The target is a bacterial IrrE N-terminal-like domain-containing protein.

Target sequence: MLNNNLEIAVNFIRQIGINVVFKDLGDDTFLPGLHIERGNIYVDLQKLKYPGDILHEAGHLACLEASERNVIRGEEIGSRPTAAAEEMAAIAWSYAACKHLGLPSSFVFHESGYKGEGSNLMHNFDNGQYFGVPILQWFGMSAELSQAGKLGLPVYPSMAKWLRD

Starting nanobody, numbered sequentially along the chain: QVQLQESGGGLVQAGGSLRLSCAASGRIDHRWVMGWFRQAPGTEREFVAAIIVGIDFTYYADSVKGRFTISIDKAKNTVYLQMNSLKPEDTAVYYCAASKVVRGSFGFTYWGQGTQVTVSS

The two are predicted to dock like this:
Amino acid sequence: MLNNNLEIAVNFIRQIGINVVFKDLGDDTFLPGLHIERGNIYVDLQKLKYPGDILHEAGHLACLEASERNVIRGEEIGSRPTAAAEEMAAIAWSYAACKHLGLPSSFVFHESGYKGEGSNLMHNFDNGQYFGVPILQWFGMSAELSQAGKLGLPVYPSMAKWLRD
Amino acid sequence: QVQLQESGGGLVQAGGSLRLSCAASGRIDHRWVMGWFRQAPGTEREFVAAIIVGIDFTYYADSVKGRFTISIDKAKNTVYLQMNSLKPEDTAVYYCAASKVVRGSFGFTYWGQGTQVTVSS
Repeated sequence: MLNNNLEIAVNFIRQIGINVVFKDLGDDTFLPGLHIERGNIYVDLQKLKYPGDILHEAGHLACLEASERNVIRGEEIGSRPTAAAEEMAAIAWSYAACKHLGLPSSFVFHESGYKGEGSNLMHNFDNGQYFGVPILQWFGMSAELSQAGKLGLPVYPSMAKWLRD
Repeated sequence: QVQLQESGGGLVQAGGSLRLSCAASGRIDHRWVMGWFRQAPGTEREFVAAIIVGIDFTYYADSVKGRFTISIDKAKNTVYLQMNSLKPEDTAVYYCAASKVVRGSFGFTYWGQGTQVTVSS
């Protein structure tokens, strides 16, 4: 089950144009078994504890402008002036990816995630109480229901594109 | 720790305006999202407006778009909600809320005690 869902997620991430590399990682990664470096997602299969975290990390890369995506270092993500907006966008992106792929929302919103807030996020998103959608809309990637017609974009969780230009 | 204190609520006639303030104790920087929620009797608390402090990005519930404006005075560590063209259905207790958003963490976990807004018809 977990290996199948991880495989689905990795295939999707590669299909949209983000490189995924399997390698040994240290124990000091921000998320167990995952590291971002220069536009690549590095995965240590032995240390990966929560496979859905790969979609959250992909969301961070996906929501960067194309000119920044291939140069960003993982340790820089949290210090950017836009970090709060990017986190909210990555959360919304990862949920949309689950809906697109037919994966359960608990894949990304596991109880150990988001410092224990994962189940609250899952409850809110599964009941249509989204956060981050206005930011994806600002990026041209999706839209709120009330804005979709005006902007010519699909209604979230449907996505017009998976990588921000 | 951050503590939030709302002020500026009151009674106002329909079509009128009111400005709410939320003073924050503690450091509010580019990692914070500040927002307003409201709750009328017998209803669930609903989102009203939010601002992403670092980039001054604002967003609003559909029911208040075009009528309400959220802003921040970073020097005073204070968030405002300017409410124009008020309707009786805006009657609620208004809560200031805050989220420190860091990588891998998001949630409005800091709440004020609320300020009552009553819009008479």

All structures and binding outcomes here are computed predictions, and none has been measured.

What does I55N/V102K/S105Y do to the starting nanobody? In CDR2, I55 rests against target T82 and W138. In CDR3, V102 grazes target E87 and S105 meets target K115.

Prediction: Computed affinity falls sharply, and the starting design remains the parent. The binder shifts, all three new residues make only faint contacts, and binder F57 loses target P134. Putting a polar amide where isoleucine covered a tryptophan may be the cause, but that mutation is not isolated.

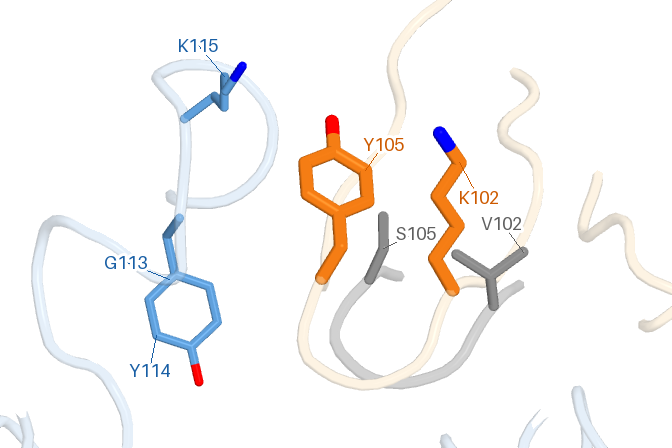
S105Y and V102K near target G113, Y114 and K115, with old side chains gray, new ones orange and target residues blue. Each close-up shows one of several predicted models, with close polar atoms joined by dashes; the discussion ignores those that don't recur across predictions.

How does V102T/G104R fare in CDR3? V102 lies at the edge of target E87, to which G104 makes a backbone hydrogen bond.

Prediction: The calculation favors this step, which becomes the parent. R104 keeps the backbone bond, lies against target F30, H56 and Y114, and forms a salt bridge with target D53. T102 stays peripheral, so the gain probably comes from filling a site that glycine left empty.

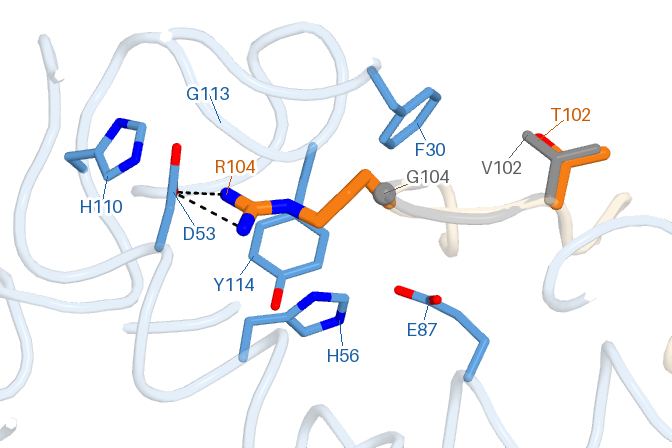
G104R and V102T with target F30, D53, H56, E87 and Y114.

What follows from H30Y/S99K/F106V? H30 in CDR1 touches target P81. In CDR3, S99 has no lasting contact, while F106 sits among target M88, I91 and F131.

Prediction: Predicted binding is improved, and all three mutations are carried forward. Y30 spans target R80 and P81, while K99 and the smaller V106 both meet target F131. The added contacts may outweigh those lost with the phenylalanine, though no single mutation can be credited.

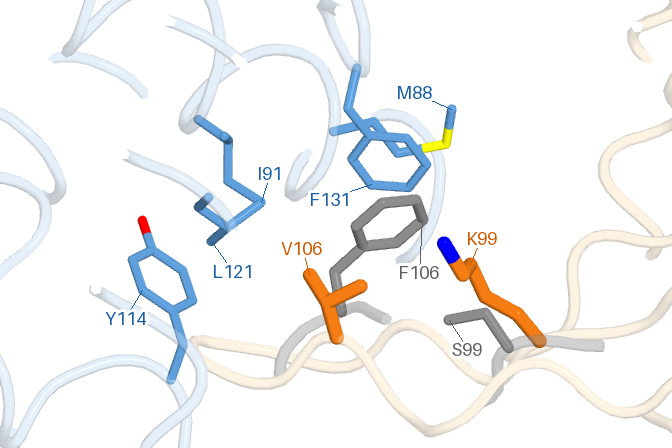
F106V and S99K with target M88, I91 and F131.

Does R31N/W32N/V33I in CDR1 matter? R31 brushes target A84, V33 brushes target M88, and W32 has no consistent partner.

Prediction: Predicted binding is essentially unchanged, so the parent stays. Neither asparagine engages the target. I33 reaches target M88 and F131, but binder Y30 loses target R80, and these small changes may cancel.

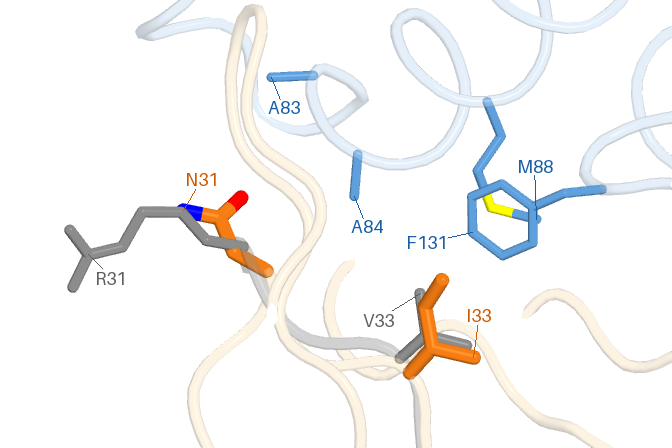
V33I and R31N near target A84, M88 and F131.

What about R103Y/R104G/S105A in CDR3? R103 contacts target F30 and I77, pairs with E57 and bonds to the G74 backbone. R104 fills the site around target D53, with hydrogen bonds to H110 and Y114, and S105 adjoins target K115.

Prediction: Modelled affinity holds about level, and the parent is retained. G104 keeps only its backbone bond, and A105 still meets target K115. Y103 hydrogen-bonds to target E57 and spreads across F30, H56, H60 and I77, which may compensate for the missing side chain next door.

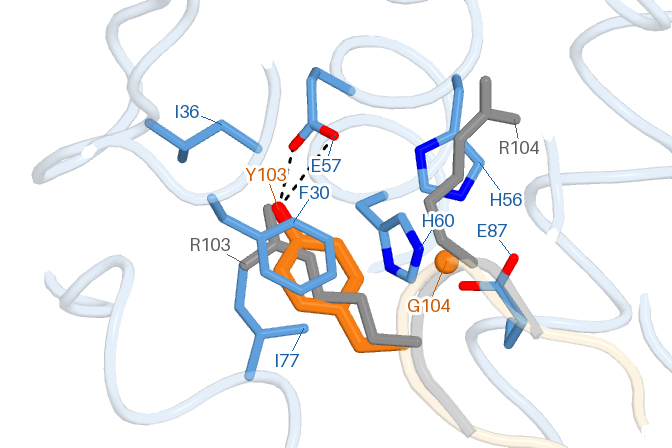
R103Y and R104G with target F30, H56, E57 and H60.

How does the interface take Y59M/V101L/R103I? Y59 in CDR2 covers target M88 and P134. In CDR3, V101 nestles against target A84, E87 and F131, and R103 holds target E57.

Prediction: The step is strongly disfavored by the calculation and is dropped. The binder cannot be placed reliably, so its new contacts are unknown. One plausible problem is that isoleucine at 103, unlike arginine or tyrosine, offers target E57 no polar partner.

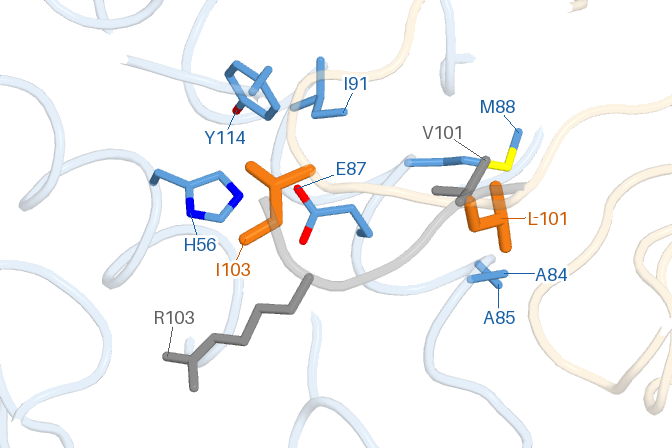
R103I and V101L laid onto the parent's pose, near target H56, A84, E87 and M88.

What happens with W32N/R104Y/F108Y? W32 in CDR1 and F108 in CDR3 have no stable target contact in this parent. R104 pairs with target D53 amid F30, L31, H56 and Y114.

Prediction: Predicted affinity rises, making this the parent. Y104 keeps those neighbors and the backbone bond, adds target G113, and hydrogen-bonds to target D53 and H110. A ring tipped with a hydroxyl seems to suit this aromatic, partly polar pocket even without a salt bridge. N32 makes no lasting contact and Y108 only skims target E117, though their contributions cannot be separated out.

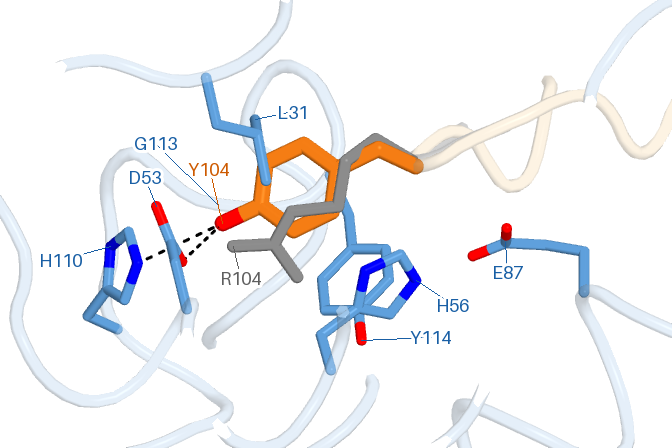
R104Y with target L31, D53, H56, H110 and Y114.

Where does F57W/V101Y/R103V lead? F57 in CDR2 lies on target P134, I135 and W138. V101 sits by target A84, E87 and F131, and R103 bridges to target E57.

Prediction: Predicted binding is greatly reduced, and the parent stands. No dependable binding arrangement emerges. The larger rings may crowd the interface, and valine at 103, like isoleucine, has no side-chain group to bond with target E57.

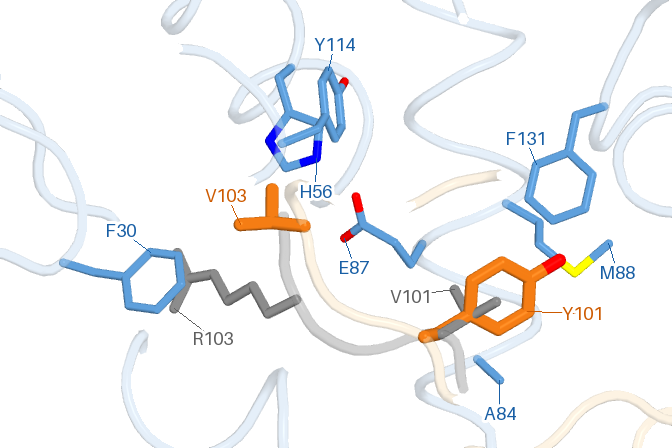
R103V and V101Y laid onto the parent's pose, near target F30, A84, E87 and F131.

What is the effect of Y30V/Y104K? Y30 lies along target S79, R80 and P81, and Y104 occupies the pocket at target D53.

Prediction: The calculation disfavors the pair, which is not kept. V30 makes only glancing contacts. K104 forms a salt bridge with target D53 but gives up L31, G113 and the bond to H110, suggesting that charge pairing does not replace tyrosine's fuller fit.

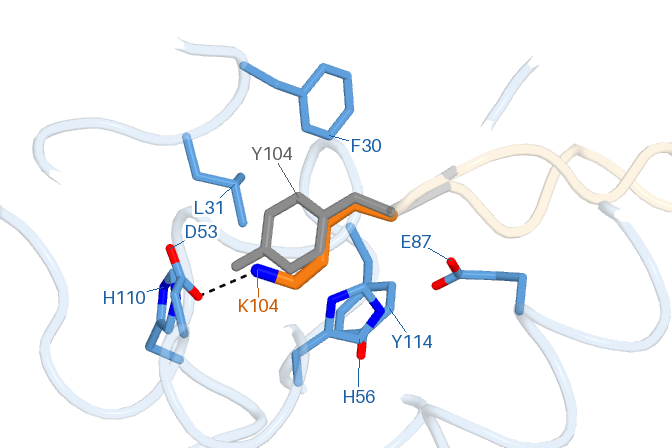
Y104K with target F30, L31, D53 and H110.

And F57M/Y104E? F57 covers target P134, I135 and W138, while Y104 hydrogen-bonds to target D53 and H110.

Prediction: Computed affinity falls steeply, leaving the parent in place. M57 loses target W138, and E104 retains only target F30. Glutamate is probably repelled by target D53, and the missing ring at 57 may add to the cost.

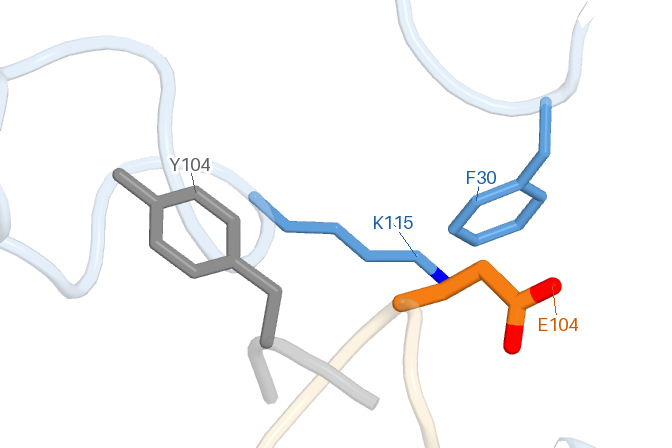
Y104E near target F30 and K115, with the parent laid onto the new pose.

How does CDR1 respond to Y30F/R31S/V33A? Y30 contacts target S79 through P81, while R31 and V33 lightly touch target A84 and M88, respectively.

Prediction: Predicted binding is much reduced, and the mutations are discarded. None of the new residues holds a contact. Despite some gains elsewhere, binder Y59 loses target M88 and framework K65 loses its salt bridge to target E144. The smaller side chains may let the binder settle differently, but the contacts do not identify a culprit.

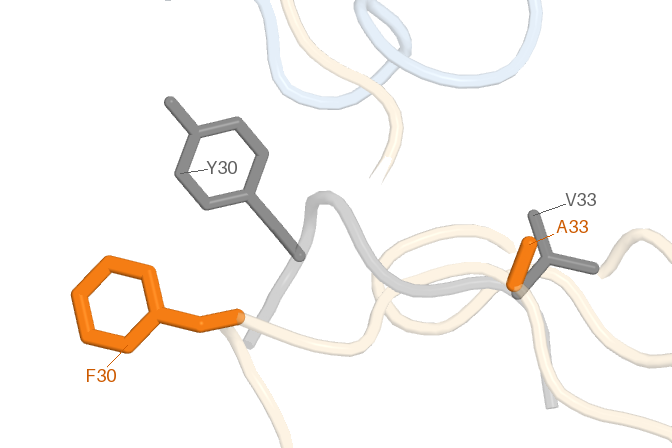
Y30F and V33A, with the parent laid onto the new pose and no target residue near enough to draw.

What comes of Y30R/Y104G/V106F? Y30 borders target S79 through P81, Y104 fills the pocket at target D53, and V106 meets target F131.

Prediction: Expected affinity falls, so the parent continues. R30 touches target S79 and bonds to the R80 backbone, and F106 adds target I91, Y114 and L121. These contacts apparently cannot make up for the pocket that G104 empties, this time without a tyrosine at 103.

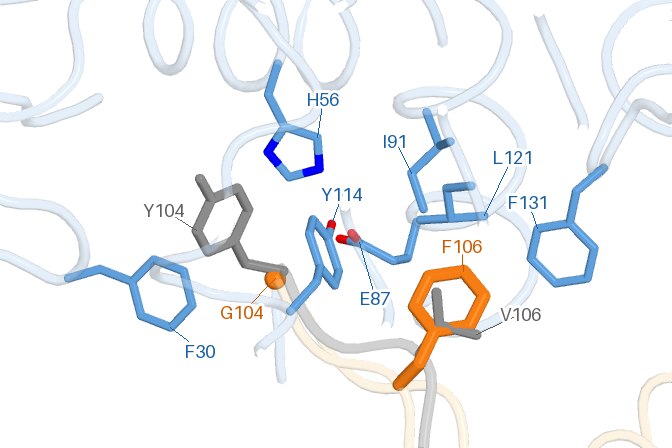
Y104G and V106F with target H56, I91, Y114, L121 and F131.

Does Y30F/S105Y make a difference? Y30 runs beside target S79, R80 and P81, and S105 beside target K115.

Prediction: The calculation has no clear preference, and the parent is kept. F30 retains target R80 and P81, and Y105 still meets target K115. Both mutations appeared in strongly disfavored steps, so their companions there look more likely to be responsible.

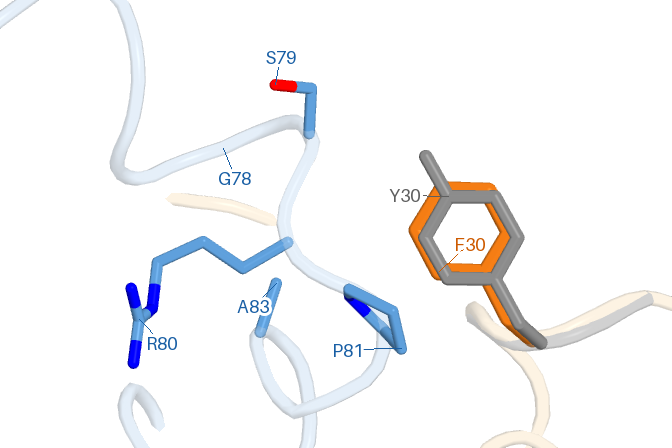
Y30F with target S79, R80 and P81.

What does F57Y/R103K/S105N change? F57 contacts target P134, I135 and W138. R103 links target E57 and the G74 backbone, and S105 touches target K115.

Prediction: Predicted binding is reduced, and the step is set aside. Y57 loses target P134, while N105 stays by target K115. K103 keeps the salt bridge but trades target I77 and G74 for H56 and H60. Lysine may be unable to match arginine's reach and multiple hydrogen bonds, though the hydroxyl at 57 could also matter.

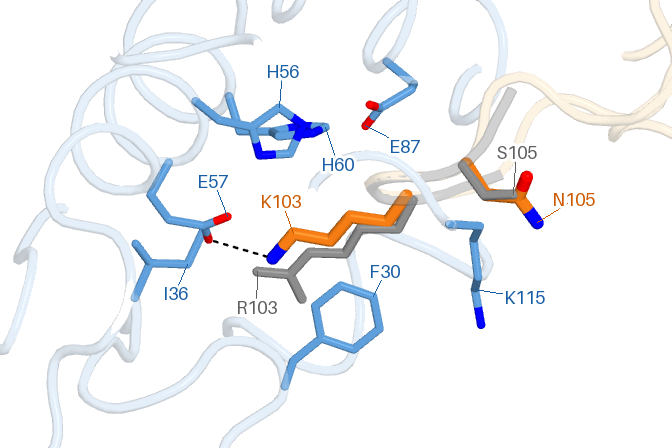
R103K and S105N with target F30, H56, E57, H60 and K115.

How does Y30D/S105R/Y108P compare? Y30 lines target S79 through P81, S105 adjoins target K115, and Y108 just reaches target E117.

Prediction: Modelled binding is about the same, with no change of parent. D30 merely grazes target A84, R105 stays against target K115, and P108 has no regular partner. Binder F57 and Y59 also lose some packing, so the contacts explain this result poorly, but a ring at 30 appears dispensable.

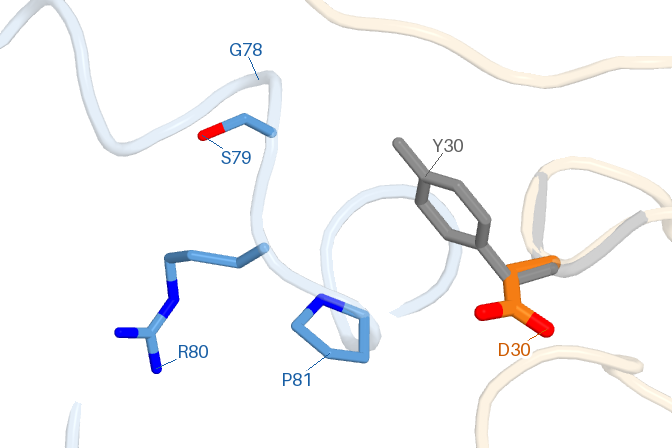
Y30D with target G78, S79, R80 and P81.

What results from Y30R/R103K? Y30 rests on target S79 through P81, and R103 engages target F30, E57, G74 and I77.

Prediction: This pair is disfavored by the calculation and is not adopted. R30 meets target S79 and bonds to the R80 backbone. K103 keeps target F30 and I77 but loses the links to E57 and G74. Since position 30 tolerates quite different residues, lysine is the likelier cause.

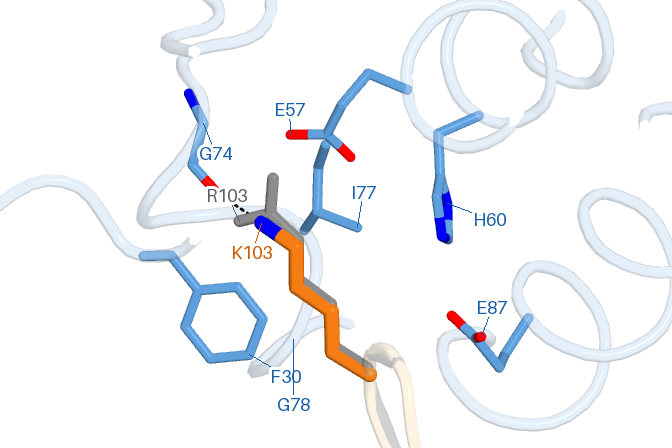
R103K with target F30, E57, G74 and I77.

The best design overall is the parent produced by W32N/R104Y/F108Y. It carries H30Y/W32N/S99K/V102T/G104Y/F106V/F108Y relative to the start, with greatly improved predicted binding and a confidently modelled interface.

Final sequence: QVQLQESGGGLVQAGGSLRLSCAASGRIDYRNVMGWFRQAPGTEREFVAAIIVGIDFTYYADSVKGRFTISIDKAKNTVYLQMNSLKPEDTAVYYCAAKKVTRYSVGYTYWGQGTQVTVSS

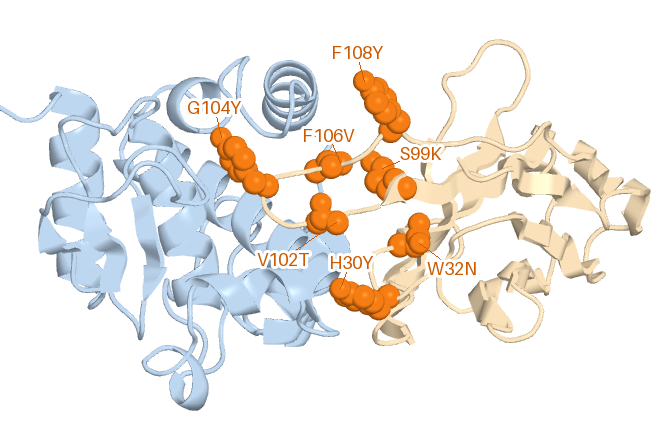
The final complex, with the target pale blue, the binder pale orange and side chains that differ from the start as orange spheres.

What does this target want from a binder? The predictions favor an interface centered on CDR3 positions 103 and 104. At 104 they favor tyrosine, which fills the pocket lined by target F30, L31, H56 and Y114 and bonds to D53 and H110. At 103 they favor arginine, engaging target E57 and the G74 backbone, with tyrosine a possible alternative seen only alongside binder G104.

Around this center, the favored designs keep hydrophobic or aromatic side chains at binder I52, I55, F57 and Y59, facing target M88, P134, I135 and W138. They also keep compact V101 and V106 against target F131, and framework D62 and K65 paired with target S146 and E144. Binder positions 30 and 105 appear permissive.

The calculation disfavors designs with glutamate or lysine at 104, or glycine there without compensation, and those with lysine, valine or isoleucine at 103. Replacing binder I55 or F57, enlarging V101, or shrinking R31 and V33 together also accompanies weaker predicted binding, although each was tried only with other mutations.